# Mutating a minibinder against Giardia ribosomal protein L31e

The target was ribosomal protein L31e from Giardia.

Target sequence: MGIVYEHTIRLNKAVRGKPSKKAAPIAIRAIRAQVEKLAKVEDVRLDPSVNVFVWSRGIRHVPRRIRLEVRLEGDDEHKFAYVINKDVENFKHLTTEKKGSEDGSE

Starting binder sequence: DLKKEFLIALGDLQDQLDYEKYYGDPNYAKEIISSYNYAKKLAEKLKKDNVEEMMEYAEEEFNEFLKKLKKLQ

In silico complex, binder last:
Amino acid sequence: MGIVYEHTIRLNKAVRGKPSKKAAPIAIRAIRAQVEKLAKVEDVRLDPSVNVFVWSRGIRHVPRRIRLEVRLEGDDEHKFAYVINKDVENFKHLTTEKKGSEDGSE
Amino acid sequence: DLKKEFLIALGDLQDQLDYEKYYGDPNYAKEIISSYNYAKKLAEKLKKDNVEEMMEYAEEEFNEFLKKLKKLQ
Repeated sequence: MGIVYEHTIRLNKAVRGKPSKKAAPIAIRAIRAQVEKLAKVEDVRLDPSVNVFVWSRGIRHVPRRIRLEVRLEGDDEHKFAYVINKDVENFKHLTTEKKGSEDGSE
Repeated sequence: DLKKEFLIALGDLQDQLDYEKYYGDPNYAKEIISSYNYAKKLAEKLKKDNVEEMMEYAEEEFNEFLKKLKKLQ
């Protein structure tokens, strides 16, 4: 399993209209939900780098955007997505990308 | 870095609490309690205004876990 996605989530939009005192937990849940749709899996596992980035400004103030590397792993009956923060300096012109092939491996 | 270690511990705790269906497993419940105590220990070593609100959230979620754990017994 060598499929890797790169995807940007607008965290400020994901928490808009939600209680600000829970913005960081809500952003984490939004990341899981968007990755579930992107990779078509129910099992989403976050690398610590994602939590560190999202919580880095406290619970009320999330970063505006996060760039994710999403690695699709497992077999057809036990697929999961592993999500890593792609710590980019500039989010401009970044689009959702799918890389790799099913015959590739990590 | 103590703050980075705290944020990792807090994220681990949140991930563990998301799997409510496993609360009835004694080993899993013990891990949640251990994770909470570890995060709290790190928060007490940090400057309180840096992490205070994050630990208020963690404590609220942990207390809800304890209530649910009692209902399973």

All structures and outcomes below were computed, and none was confirmed by experiment.

1. L7R, applied to the starting binder, was predicted to yield a far looser binder. In the binder's first helix, L7 had rested against target V52 and W55, and with arginine no reliable pose emerged. A charge probably suited this nonpolar patch poorly. The starting binder remained the parent, the best design so far.

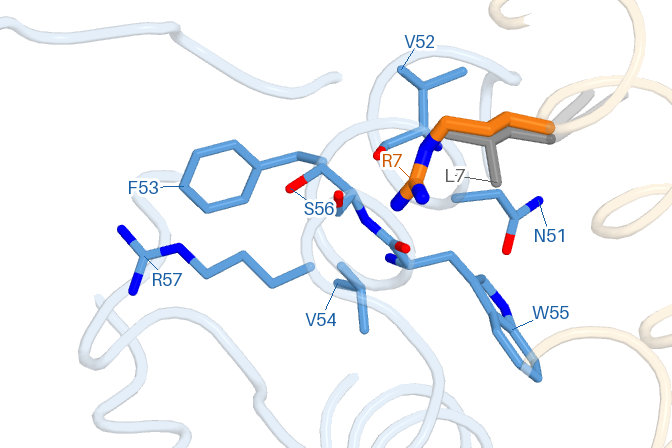
L7R laid onto the parent's pose near target V52 and W55, with the old side chain gray, the new one orange and target residues blue. Dashes in these pictures mark polar contacts in a single prediction; the text counts only contacts that most of the models share.

2. Taken alone, the L7M variant was expected to bind less tightly than the parent. Methionine still met target V52 and W55, though perhaps less snugly than branched leucine. Elsewhere, binder E61 gained a salt bridge with target K22, while binder Y57 lost its hydrogen bond to target R29.

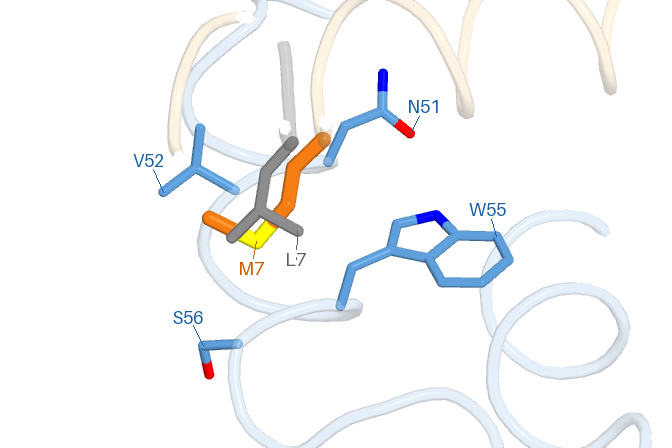
L7M beside target V52 and W55.

3. With L7E engineered into the binder, the target was predicted to find it a looser partner. Glutamate also reached target V52 and W55, but shielding a carboxylate from water against these side chains was probably costly. Leucine stayed.

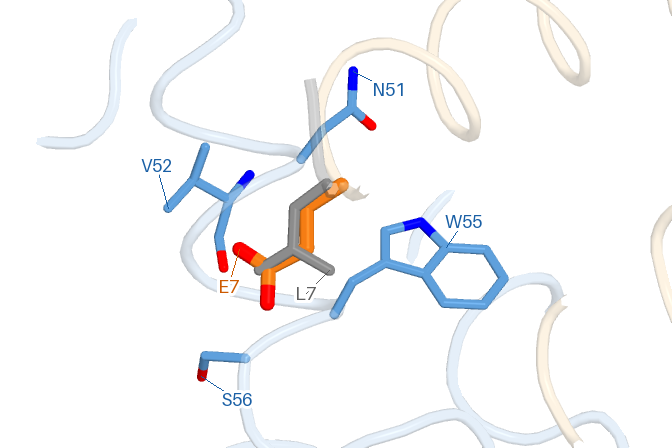
L7E with target N51, V52, W55 and S56.

4. The computed effect of L10W was to weaken binding. Both the old leucine and the new tryptophan lay against target W55 from the first helix. The larger ring found no further partner, although the contacts alone did not explain the decline.

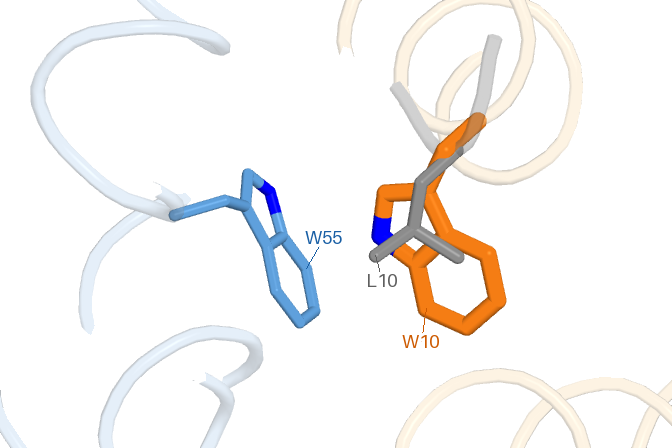
L10W next to target W55.

5. Y22K yielded a tighter binder in the prediction. Y22, farther along the first helix, had made no lasting contact with the target, whereas lysine formed a salt bridge with target E36, the likely source of the gain. Binder D15 also acquired a hydrogen bond to target N51, and binder K21 came near the like charge of target R29. This variant became the parent.

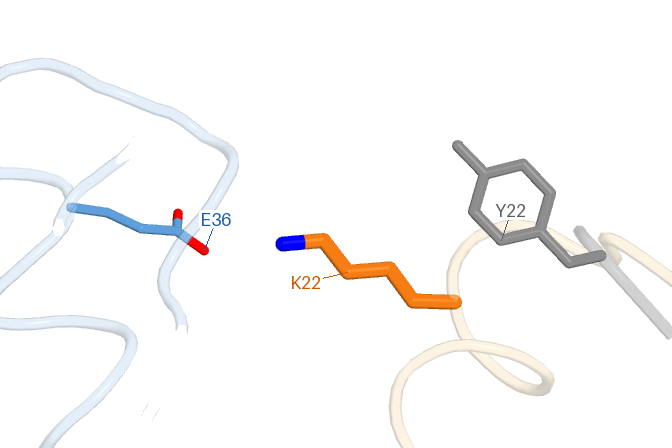
Y22K and target E36, with the old binder laid onto the new pose.

6. The I8F variant was expected to hold the target less tightly than the new parent. Like isoleucine, phenylalanine at this first-helix position touched target P48 and V52. The flat ring may have fitted that surface less well than a compact, branched side chain.

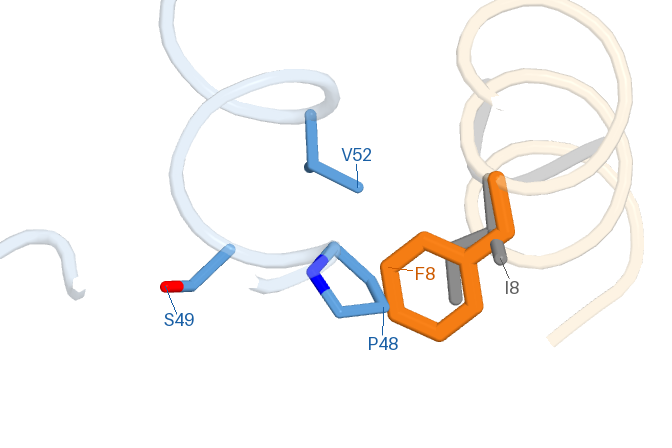
I8F near target P48, S49 and V52.

7. With K4V in place, the binder was predicted to be an essentially unchanged partner. Near the start of the first helix, lysine and valine alike only grazed target V52, which suggested that little depended on this position. Binder M54 lost contact with target I59, and the mutation was not kept.

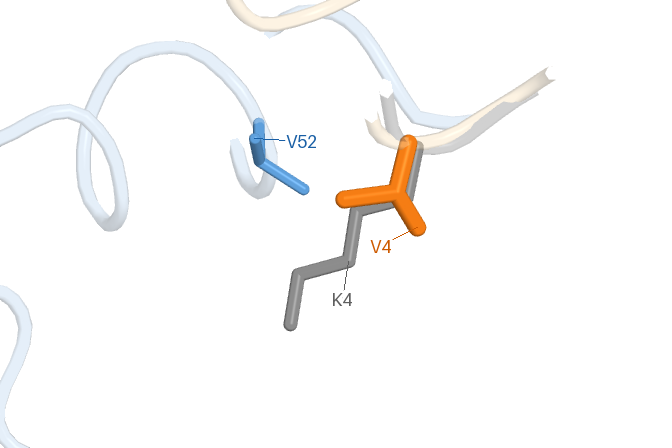
K4V beside target V52.

8. M54A weakened the modelled binding. From the third helix, M54 had covered target W55, G58 and I59, while alanine reached only W55. The shorter side chain probably left nonpolar surface uncovered. The hydrogen bond from binder D15 to target N51 also disappeared.

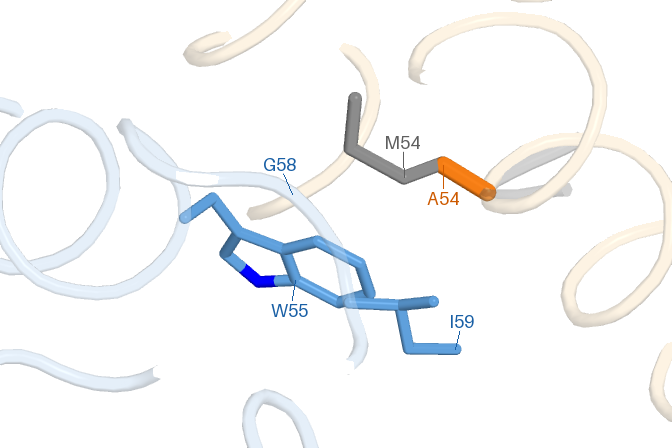
M54A with target W55, G58 and I59.

9. K3R was predicted to yield a binder roughly equivalent to the parent. At the beginning of the first helix, lysine had only brushed target S56, whereas arginine hydrogen-bonded to its backbone. However, binder D15 parted from target N51 and binder M54 from target I59, possibly offsetting the new bond. The parent was retained.

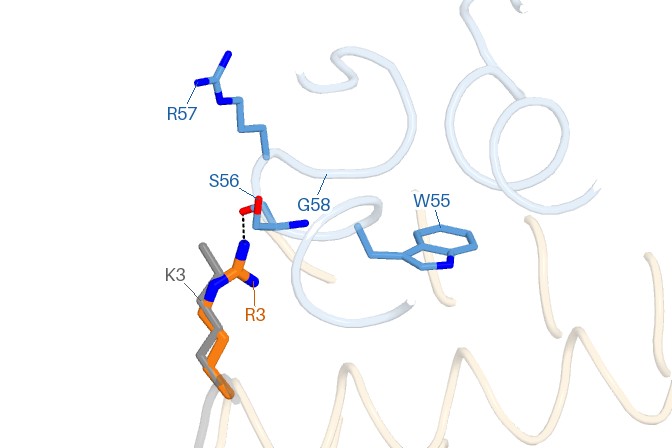
K3R near target S56 and its neighbors W55, R57 and G58.

10. On its own, E53D was expected to bind less tightly than the parent. E53, in the third helix, had lain along target I59 and R60 and formed a salt bridge with R60. Aspartate kept the bridge and the I59 contact but no longer nestled against R60, suggesting that length mattered as well as charge. The links from binder D15 to target N51 and binder K22 to target E36 were also lost.

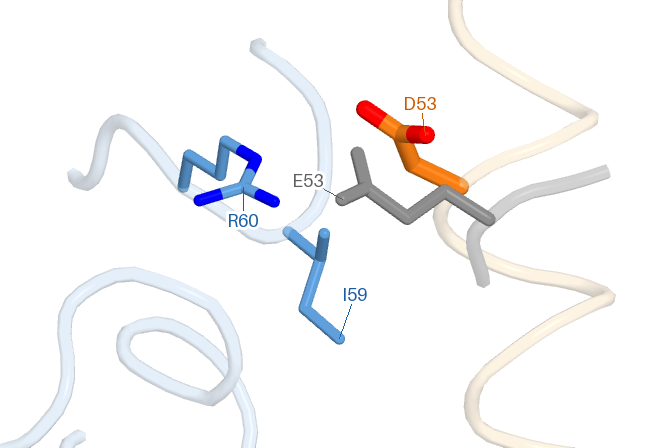
E53D beside target I59 and R60.

11. Given K4M, the target was predicted to find the binder about as tight a partner as before. Methionine merely skimmed target V52, as lysine and valine had, so this position appeared tolerant of both charged and nonpolar side chains. Lysine stayed.

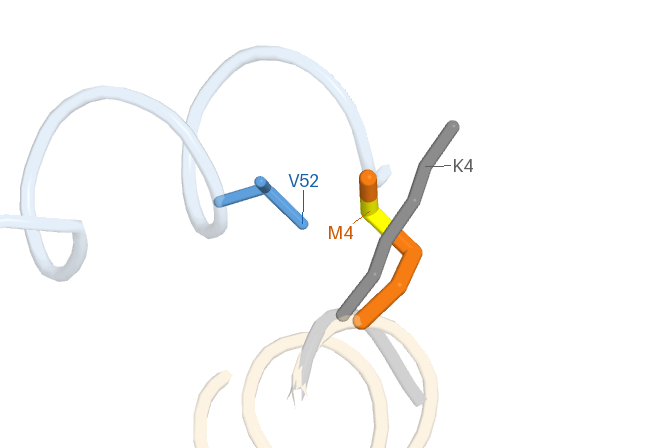
K4M next to target V52.

12. What L7F did to the computed binding was weaken it. Phenylalanine kept leucine's contacts with target V52 and W55 and added S56. Meanwhile, binder Q14 and D15 lost their hydrogen bonds to target W55 and N51, respectively, and binder M54 left target I59. Together with the earlier mutations here, this suggested that the site preferred leucine's shape as well as its nonpolar character.

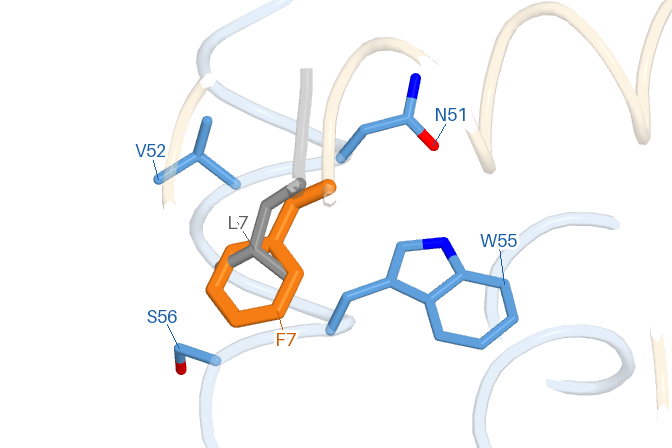
L7F among target N51, V52, W55 and S56.

13. D15L was predicted to yield a looser binder. Midway along the first helix, D15 had formed a salt bridge with target R32 and a hydrogen bond to target N51. Leucine exchanged these for nonpolar contact with target R32 and L46, which apparently could not replace the charge pairing. The bridge between binder K22 and target E36 broke too.

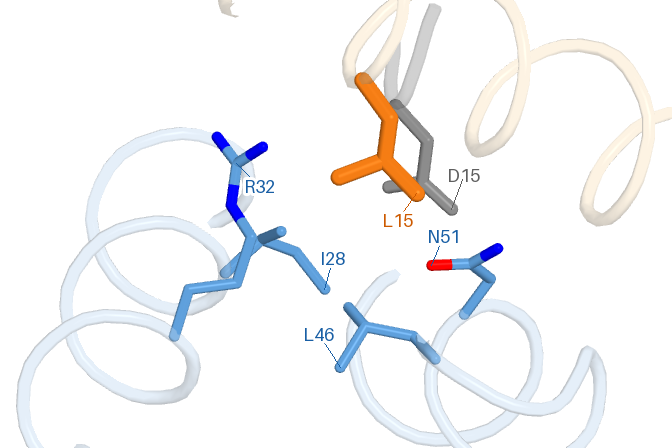
D15L with target I28, R32, L46 and N51.

14. Taken alone, M54W was expected to bind far less tightly than the parent. Tryptophan touched target W55, G58 and I59 just as methionine had, but the hydrogen bonds from binder Q14 to target W55 and binder D15 to target N51 vanished. The rigid ring may have displaced the partners. Since alanine had also fared worse, the site seemed to need a side chain of intermediate bulk.

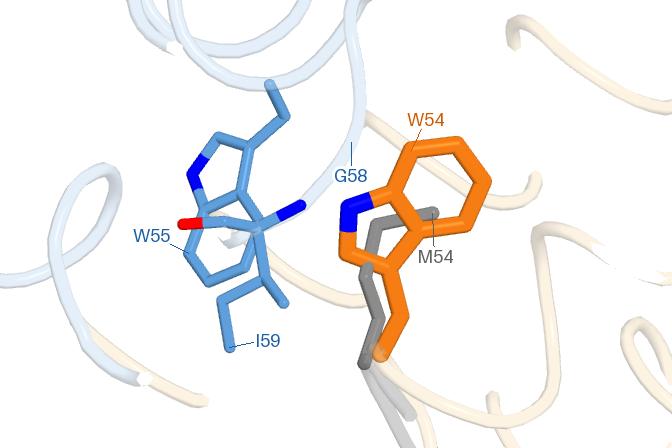
M54W against target W55, G58 and I59.

15. With Y57P introduced, the binder was predicted to be a far looser partner. Y57, in the third helix, had contacted target P25, W55 and I59 and hydrogen-bonded to target R29, while the proline variant could not be placed with confidence. Proline lacks tyrosine's aromatic ring and hydroxyl, and it disrupts helical backbones, so either effect could have been responsible.

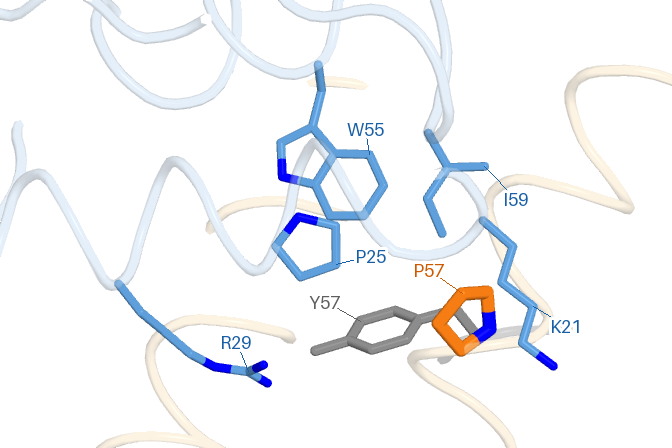
Y57P laid onto the parent's pose near target P25, R29, W55 and I59.

16. The predicted effect of N50S was to strengthen binding. N50, in the third helix, had only lightly touched target G58, and the smaller serine made no persistent contact with the target. Binder D15 also lost its hydrogen bond to target N51, so the contacts did not account for the gain. This variant, which still carried Y22K, became the parent.

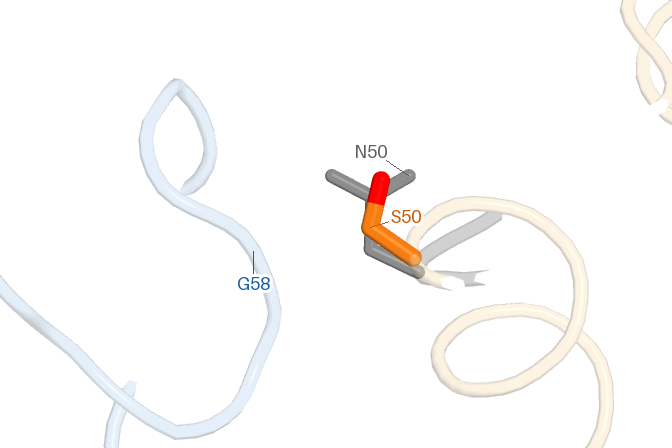
N50S near target G58.

17. Y23F yielded a binder computed to be about equivalent to the parent. In the first helix, tyrosine had just reached target E42, and phenylalanine settled against it more fully. Binder D18 gained a salt bridge with target R32 and binder K22 a hydrogen bond to the backbone of target E42, while binder K4 lost contact with target V52. The additions brought no clear benefit, and the mutation was not kept.

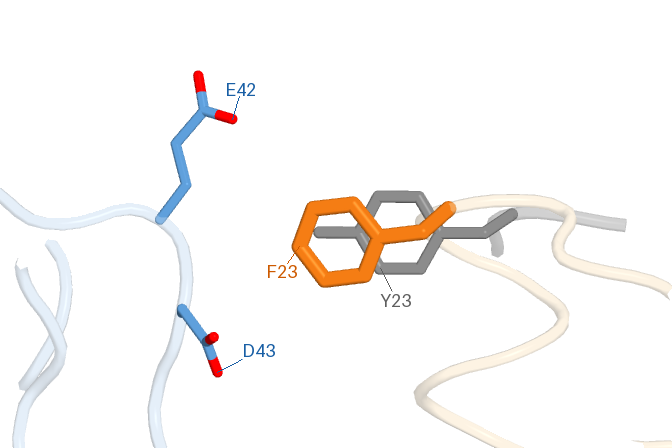
Y23F beside target E42 and D43.

The best design overall came from step 16 and carried Y22K and N50S. It had a confidently modelled interface and was predicted to bind far better than the starting binder.

Final binder sequence: DLKKEFLIALGDLQDQLDYEKKYGDPNYAKEIISSYNYAKKLAEKLKKDSVEEMMEYAEEEFNEFLKKLKKLQ

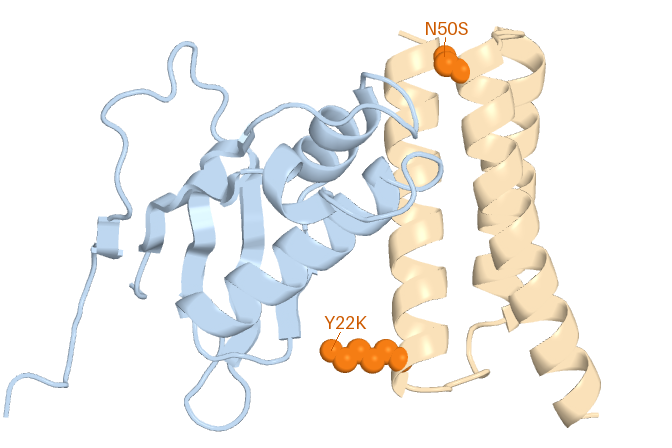
The final complex, with the target pale blue, the binder pale orange and the side chains changed by Y22K and N50S as orange spheres.

The predictions favored a closely fitted nonpolar core around target W55 and V52. The binder supplied it with leucine at 7 and 10, isoleucine at 8, flexible methionine at 54, and tyrosine at 57, which also hydrogen-bonded to target R29. Binder Q14 contacted target P25 and I28 and hydrogen-bonded to target W55, although it was never varied.

Around this core, the predictions favored complementary charges on the binder: aspartate at 15 for target R32, glutamate at 53 for target R60, and lysine at 22 for target E36. Binder D18, also untested, paired with target R29 in the final model. Serine was preferred to asparagine at binder position 50, while positions 3, 4 and 23 tolerated the mutations tried.

The binder changes that the predictions disfavored were charge or methionine at 7, aromatic rings at 7, 8, 10 and 54, shorter side chains at 53 and 54, a nonpolar residue at 15, and proline at 57. Additional contacts did not by themselves improve predicted binding.